# Design review of a nanobody against an ArsR family regulator

The target was an ArsR family transcriptional regulator from Thermoprotei, or possibly one domain of it: MRATWRSLPLHVVILELVEMKGGSLTDRELYESVRAVYDISYTEMLKALMKLELQGKLKVSTAKEGTLIVELLQNK

Starting nanobody, numbered sequentially along the chain: EVQLLESGGGLVQPGGSLRLSCAASGRTSGIMAMAWFRQAPGKERELVSEIESFGSTGYADSVKGRFTISRDNSKNTLYLQMNSLKPEDTAVYYCNAITYLGGKLQDYWGQGTLVTVSS

Backbone model:
């Protein structure tokens, strides 16, 4: 866990975590990583993902029943 | 789309109990998580409890041990059993669902149900 990340906005940390995992991971894997930085709920994480997807920063797709795949979209 | 309708709010004395219900209808198979939020007068809306599609539950520290979230899949209904109620639990309680439908994440909110805890 990176202690200094607690001062960063949630959406910035999410993008960094996805990038550190090679640009793609499951919602469960992401949640486990985010909880190491923030005391947030799964619902709050999903709302952040929804915002980031609307902004074109990442893509959310389905894998198996109820499992989402979060992928970093190309930027800069 | 998904519609959410809360019920079960009311006036109760400290130490009392209430059970909130949230009936979900529409394309409920796309629901990834359901939650209860609350908003007290002059305060921001806060998460109270959640249940995700695989059944894991979470609670705000202020309600742990007193509130129990559950879901009846056969009725598409979310419940919040609230025990040992305190005046600080007074708020409008909102049902929330997050879905993956039409290739994207979306959220839906109910109208809210008022809970008043007063002696």
């Amino acid at each position: 866990m990176r202690a200094t990340w607690r001062s960063l906005p949630l959406h910035v940390v999410i993008l960094e975590l996805v990038e550190m995992k090679g640009g793609s991971l499951t919602d469960r894997e992401l949640y486990e990583s985010v909880r190491a930085v923030y005391d947030i709920s799964y619902t709050e994480m999903l709302k952040a993902l929804m915002k980031l997807e609307l902004q074109g920063k990442l893509k959310v797709s389905t894998a198996k029943e109820g499992t989402l795949i979060v992928e970093l979209l190309q930027n800069k | 789309e998904v519609q959410l309708l809360e019920s079960g709010g009311g006036l109760v004395q400290p130490g009392g109990s209430l059970r909130l219900s949230c009936a979900a209808s529409g394309r409920t198979s796309g629901i990834m998580a359901m939650a209860w939020f609350r908003q007290a007068p002059g305060k921001e809306r806060e998460l109270v409890s959640e249940i995700e599609s695989f059944g894991s539950t979470g609670y705000a520290d202020s309600v742990k041990g007193r509130f129990t979230i559950s879901r009846d899949n056969s009725k598409n209904t979310l419940y919040l059993q609230m025990n040992s109620l305190k005046p600080e639990d007074t708020a409008v309680y909102y049902c929330n669902a997050i879905t993956y439908l039409g290739g994207k994440l979306q959220d839906y909110w109910g109208q809210g149900t008022l809970v008043t805890v007063s002696s």

All structures and changes in binding described here were computed, and none was checked by experiment.

Step 1. F54N+D107E was predicted to strengthen binding over the starting design. In CDR2, Phe54 had rested against target Gly66, whereas Asn54 only grazed target Arg28. In CDR3, the longer Glu107 kept the aspartate's salt bridge to target Lys47 and its contact with Met50, and also packed against that lysine. Binder Phe37 and Asn96 lost their contacts with the same lysine. Neither mutation could be credited alone, and both entered the running best.

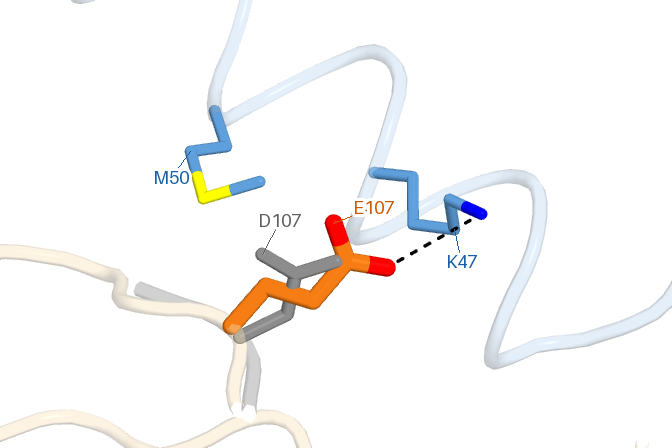
D107E is shown beside target Lys47 and Met50, with the old side chain gray, the new one orange and target residues blue. The close-ups each come from a single predicted structure, whose polar contacts are dashed; the text goes by what most predictions agree on, which may be fewer bonds.

Step 2. M32L was predicted to be tolerated, with no clear change in binding. This CDR1 side chain moved from target Leu68 to target Leu46, probably an even trade between hydrophobic contacts. The running best kept Met32.

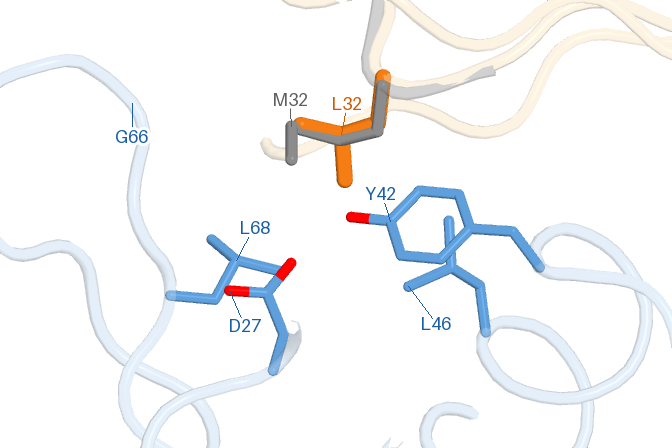
M32L is shown among target Asp27, Tyr42, Leu46, Gly66 and Leu68.

Step 3. E50Y was predicted to weaken binding greatly. Glu50 in CDR2 had packed against target Ser41 and Tyr42 and hydrogen-bonded to the backbone of Tyr42 and Thr43, as well as the Thr43 side chain. Tyrosine cannot reproduce a carboxylate's hydrogen bonds, which may explain why the nanobody was modelled in a different orientation, with Tyr50 against target Leu8 and Val12. The mutation was dropped.

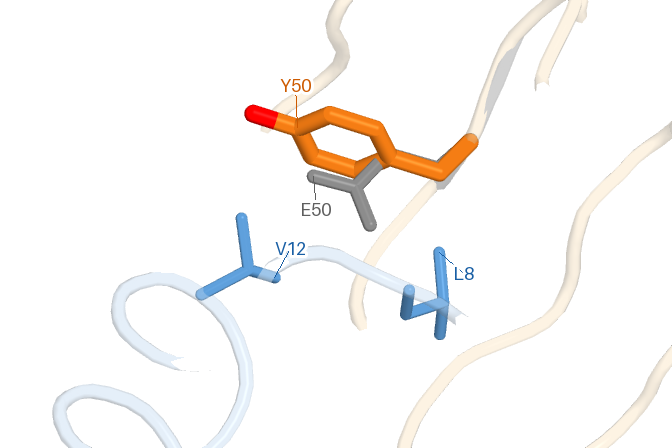
E50Y is shown near target Leu8 and Val12, with the old binder overlaid on the new arrangement.

Step 4. E50Y+L105S fell far short of the running best in silico. It removed the Glu50 hydrogen bonds and put a small polar residue where Leu105, in CDR3, had touched target Leu49, Met50 and Val60. The variant could not be placed reliably on the target. Since E50Y had been very damaging alone in the predictions, the serine's own effect remained unknown.

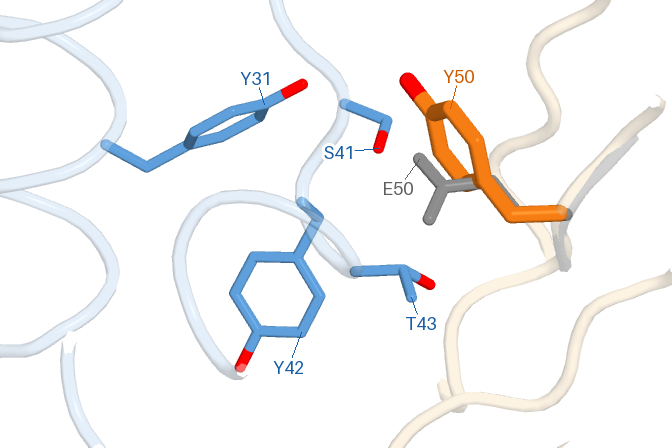
E50Y is overlaid on the earlier complex beside target Tyr31, Ser41, Tyr42 and Thr43.

Step 5. The S53L+Y100G variant was predicted to bind worse and was set aside. Tyr100 in CDR3 had lain across the target's strand residues Val60, Ser61, Thr62 and Leu68, with a hydrogen bond to the Val60 backbone. Gly100 offered only a backbone hydrogen bond to target Thr62, while CDR2 position 53 shifted its faint contact from target Arg28 to Gly66. Binder Leu105 gained a backbone hydrogen bond to target Glu53, and binder Ile98 lost target Thr43. Removing the aromatic ring was the likelier cause, though it was not isolated.

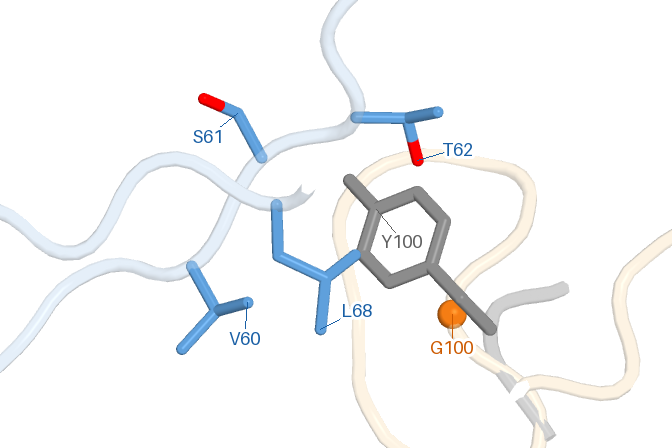
Y100G is shown against target Val60, Ser61, Thr62 and Leu68.

Step 6. E52K+S53W was predicted to destabilize the complex severely. Glu52 in CDR2 had formed a salt bridge with target Arg28 and leaned on target Tyr42, and Lys52 kept only the tyrosine contact. Trp53 packed against the arginine, which serine had merely brushed. A positive charge near that arginine, the added bulk, or both could have been responsible. Neither mutation was kept.

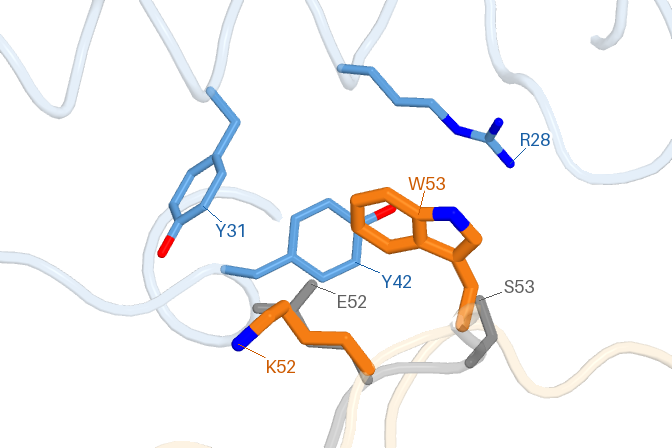
E52K+S53W is shown with target Arg28, Tyr31 and Tyr42.

Step 7. N54E+I98Y+L105Y underperformed the running best by a wide margin in silico. Ile98 in CDR3 had sat against the target's helical residues Thr43, Lys47 and Leu46, next to the patch covered by binder Leu105. Tyrosines may have been too large for these sites, but no dependable structure emerged, and the effect of Glu54 could not be separated.

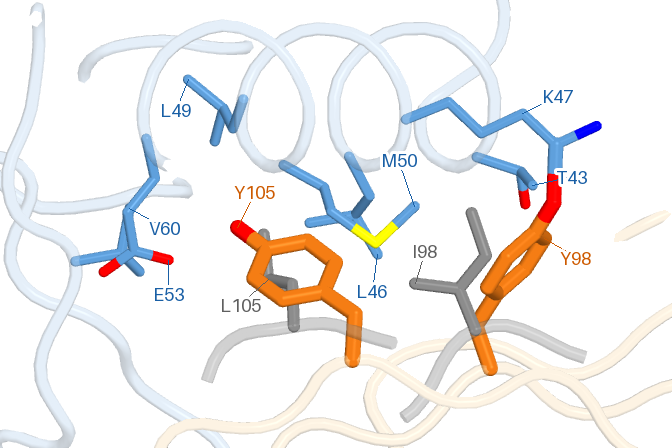
I98Y+L105Y is shown with target Thr43, Leu46, Lys47, Leu49, Met50 and Val60.

Step 8. M32H+N96T was predicted to weaken binding and was not carried forward. His32 kept the contact with target Leu68 and added packing and a hydrogen bond with target Tyr42. In CDR3, however, Thr96 gave up the asparagine's light touch on target Thr43, and binder Ile98 lost target Lys47. Those losses, or the cost of burying a polar histidine, may have outweighed the new bond.

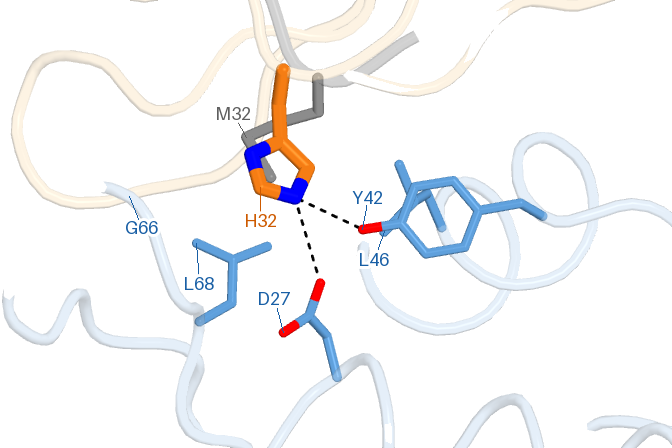
M32H is shown among target Asp27, Tyr42, Leu46, Gly66 and Leu68.

Step 9. Y100K+E107P was predicted to be highly damaging. It removed both the ring that covered the target's strands and the salt bridge to target Lys47, and proline may also have distorted the CDR3 backbone. The modelled complex was too uncertain to show new contacts, and the running best stood.

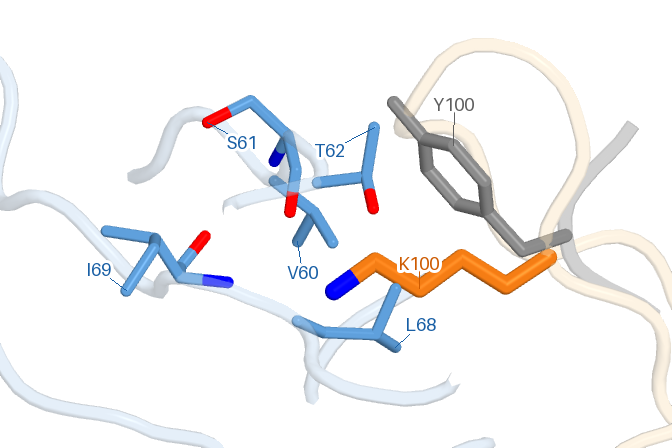
Y100K is overlaid on the earlier complex near target Val60, Ser61, Thr62, Leu68 and Ile69.

Step 10. With N54D+G103R+L105F, the nanobody was predicted to bind far worse. Asp54 gained a salt bridge to target Arg28, and Phe105 kept the leucine's partners while also reaching target Leu68. But Arg103, replacing a CDR3 glycine that had skimmed target Glu53 and Val60, brought a positive charge close to target Lys59, and binder Tyr100 lost target Thr62. Repulsion or crowding plausibly outweighed the added contacts, and all three mutations were dropped.

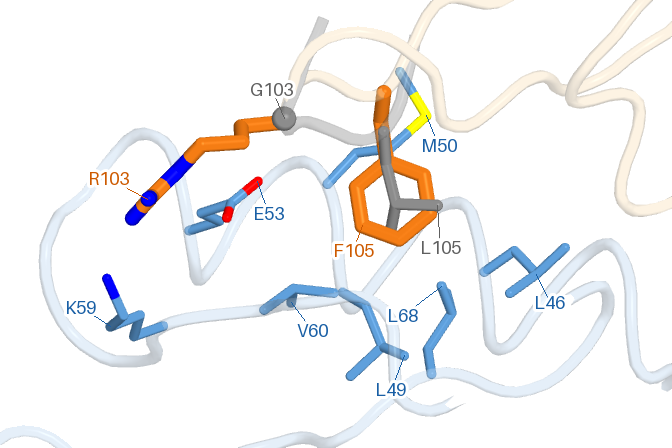
G103R+L105F is shown with target Leu49, Met50, Glu53, Lys59, Val60 and Leu68.

Step 11. N54Q+E107V was predicted to destabilize the complex greatly and was discarded. Valine could not replace the Glu107 salt bridge to target Lys47, whereas glutamine was a conservative change at a position with little contact. That pointed toward position 107, although the mutations were not separated and no trustworthy binding mode was found.

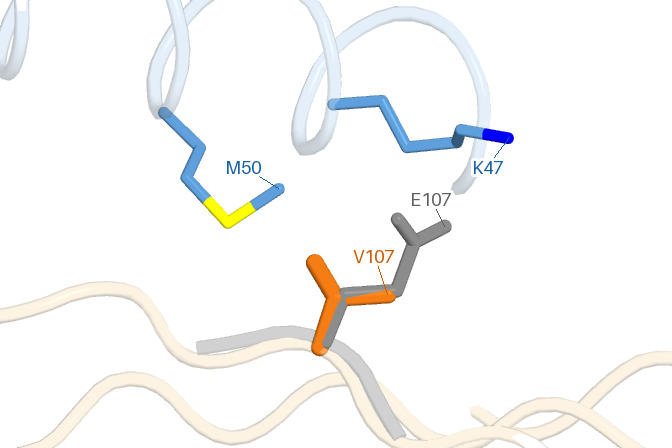
E107V is overlaid on the earlier complex beside target Lys47 and Met50.

Step 12. A33L+N54D+Y100E heavily underperformed the running best in silico. Ala33 in CDR1 had touched target Tyr42, where leucine might have been too bulky, and Glu100 put a charge in place of the ring on the target's strands. Without a reliable model of the complex, the loss could not be assigned to any one mutation.

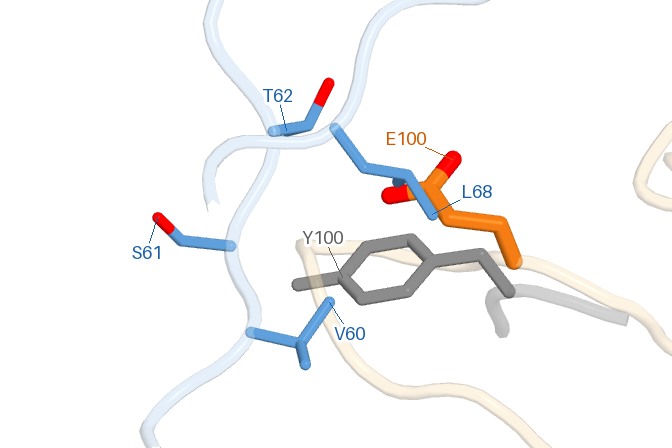
Y100E is overlaid on the earlier complex near target Val60, Ser61, Thr62 and Leu68.

Step 13. L105R alone was predicted to weaken binding drastically. Leucine had occupied the nonpolar patch formed by target Leu49, Met50 and Val60, and with arginine the nanobody had no well-defined placement. The patch apparently could not accommodate a long, charged side chain, and Leu105 stayed.

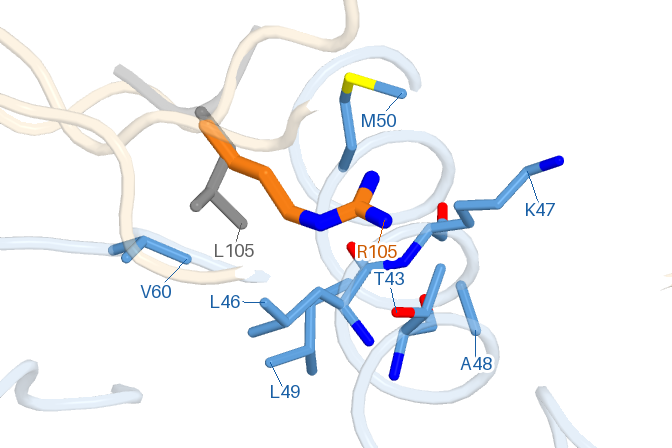
L105R is overlaid on the earlier complex among target Leu46, Lys47, Leu49, Met50 and Val60.

Step 14. N54S+L105I was predicted to bind worse than the running best. Ser54 stayed at the fringe of target Arg28, as asparagine had, while Ile105 kept the leucine's partners and added target Leu68. These contacts did not explain the decline.

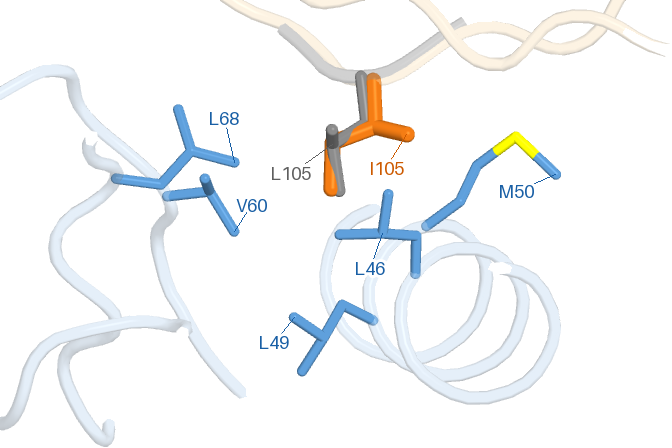
L105I is shown among target Leu46, Leu49, Met50, Val60 and Leu68.

Step 15. E52Q was predicted to be advantageous and joined the running best. Gln52 still packed against target Tyr42, but met target Arg28 through a hydrogen bond instead of a salt bridge. A neutral amide costs less to withdraw from water than a carboxylate, which may have favored it here. It can also accept a hydrogen bond from arginine, which the lysine side chain of step 6 could not.

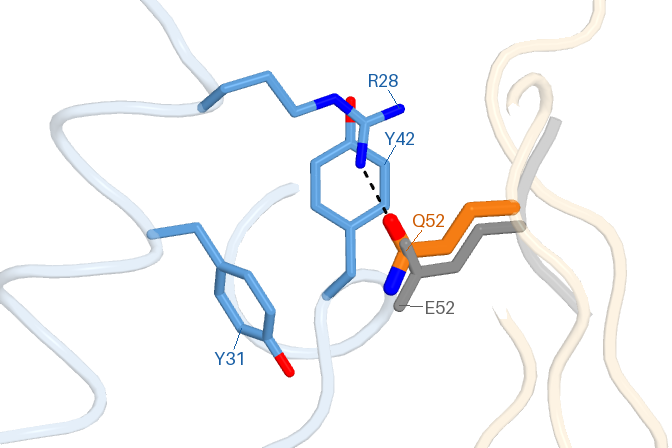
E52Q is shown with target Arg28, Tyr31 and Tyr42.

Step 16. S53A+S56R left predicted binding about the same and was not adopted. Ala53 lost the serine's marginal contacts with target Arg28 and Gly66. Also in CDR2, Ser56 had made no lasting contact, and Arg56 came near the like charge of target Arg28. Both positions appeared peripheral enough to absorb these changes.

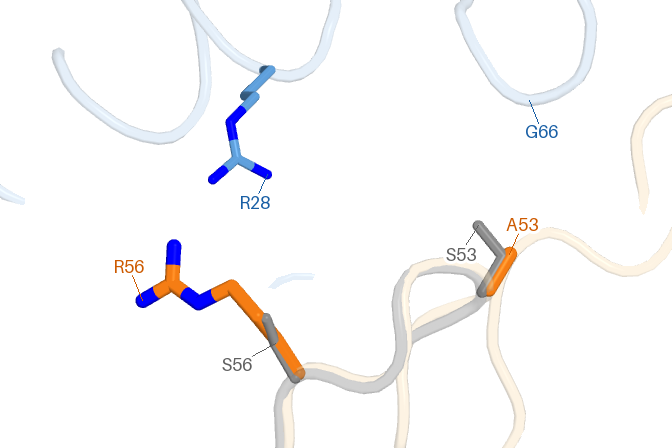
S53A+S56R is shown near target Arg28 and Gly66.

Step 17. A33V+S56R+T99A was predicted to stabilize the complex, and all three mutations were carried forward. Val33 kept the alanine's contact with target Tyr42 and extended to Thr43. Arg56 now formed a salt bridge with target Glu32, though close to target Arg35. CDR3 position 99 had no persistent contact before or after, and binder Leu105 lost target Leu49. Fuller packing by valine was a plausible explanation, but no variant isolated it.

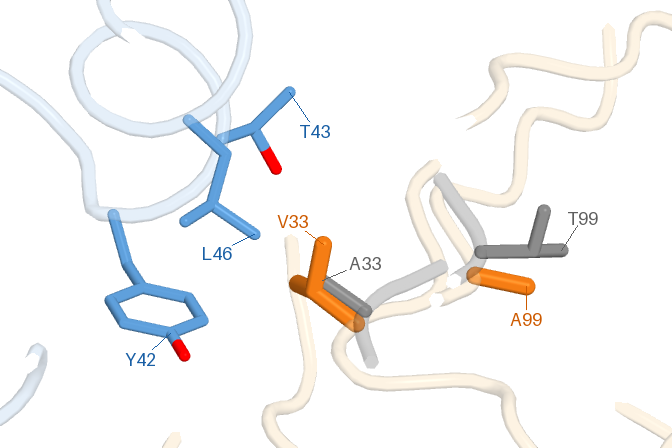
A33V+T99A is shown with target Tyr42, Thr43 and Leu46.

Step 18. R56E was predicted to be tolerated, with binding essentially unchanged. The reversal removed both the salt bridge to target Glu32 and the like-charge approach to target Arg35, leaving binder Glu56 near the target glutamate. Attraction and repulsion may have roughly cancelled on this mixed surface, suggesting that the bridge added little overall. The running best kept Arg56.

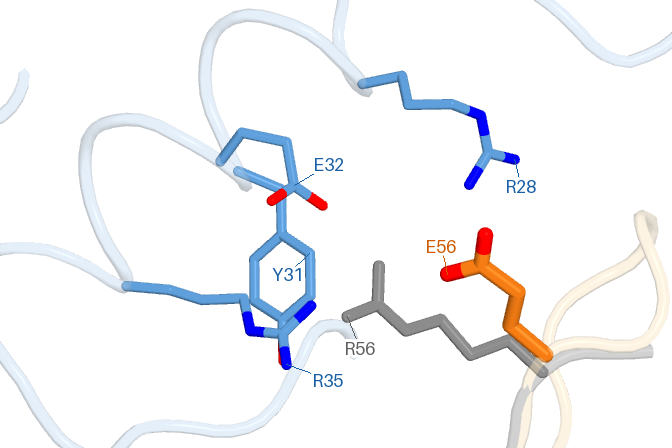
R56E is shown near target Arg28, Tyr31, Glu32 and Arg35.

The best design overall came from step 17 and carried A33V+E52Q+F54N+S56R+T99A+D107E. It was predicted to bind far better than the starting nanobody, and its interface was modelled with confidence.

Final sequence: EVQLLESGGGLVQPGGSLRLSCAASGRTSGIMVMAWFRQAPGKERELVSEIQSNGRTGYADSVKGRFTISRDNSKNTLYLQMNSLKPEDTAVYYCNAIAYLGGKLQEYWGQGTLVTVSS

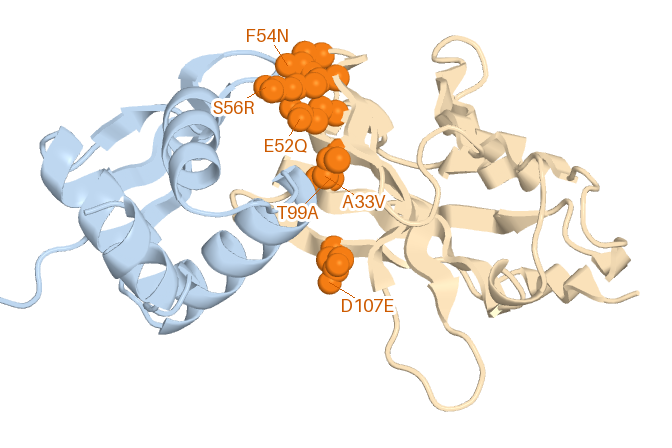
The whole final complex is shown with the target pale blue, the binder pale orange and the side chains that differ from the start as orange spheres.

The predictions favored a binder that combined polar anchoring at target Ser41 to Thr43 with hydrophobic packing across the adjoining helix and strands. Binder Glu50 supplied the anchor through its carboxylate. Binder Ile98 and Leu105 provided medium-sized aliphatic side chains over target Leu46 and Met50, and binder Tyr100 laid an aromatic ring on the strands while hydrogen-bonding to the target Val60 backbone. An acidic residue at binder position 107 paired with target Lys47. Single mutations supported the roles of positions 50 and 105, while the evidence for 98, 100 and 107 came from combinations.

Around this core, the predictions preferred neutral glutamine at binder position 52, facing target Arg28 and Tyr42. They were compatible with a small nonpolar residue at 33, methionine or leucine at 32, and either charge at 56. They disfavored tyrosine at 50 and arginine at 105, along with combinations that removed Tyr100 or the acid at 107, enlarged Ile98, replaced Leu105, or introduced positive charge at 52 or 103. Extra contacts were an unreliable guide, since several variants gained packing, a hydrogen bond or a salt bridge and were still predicted to bind worse.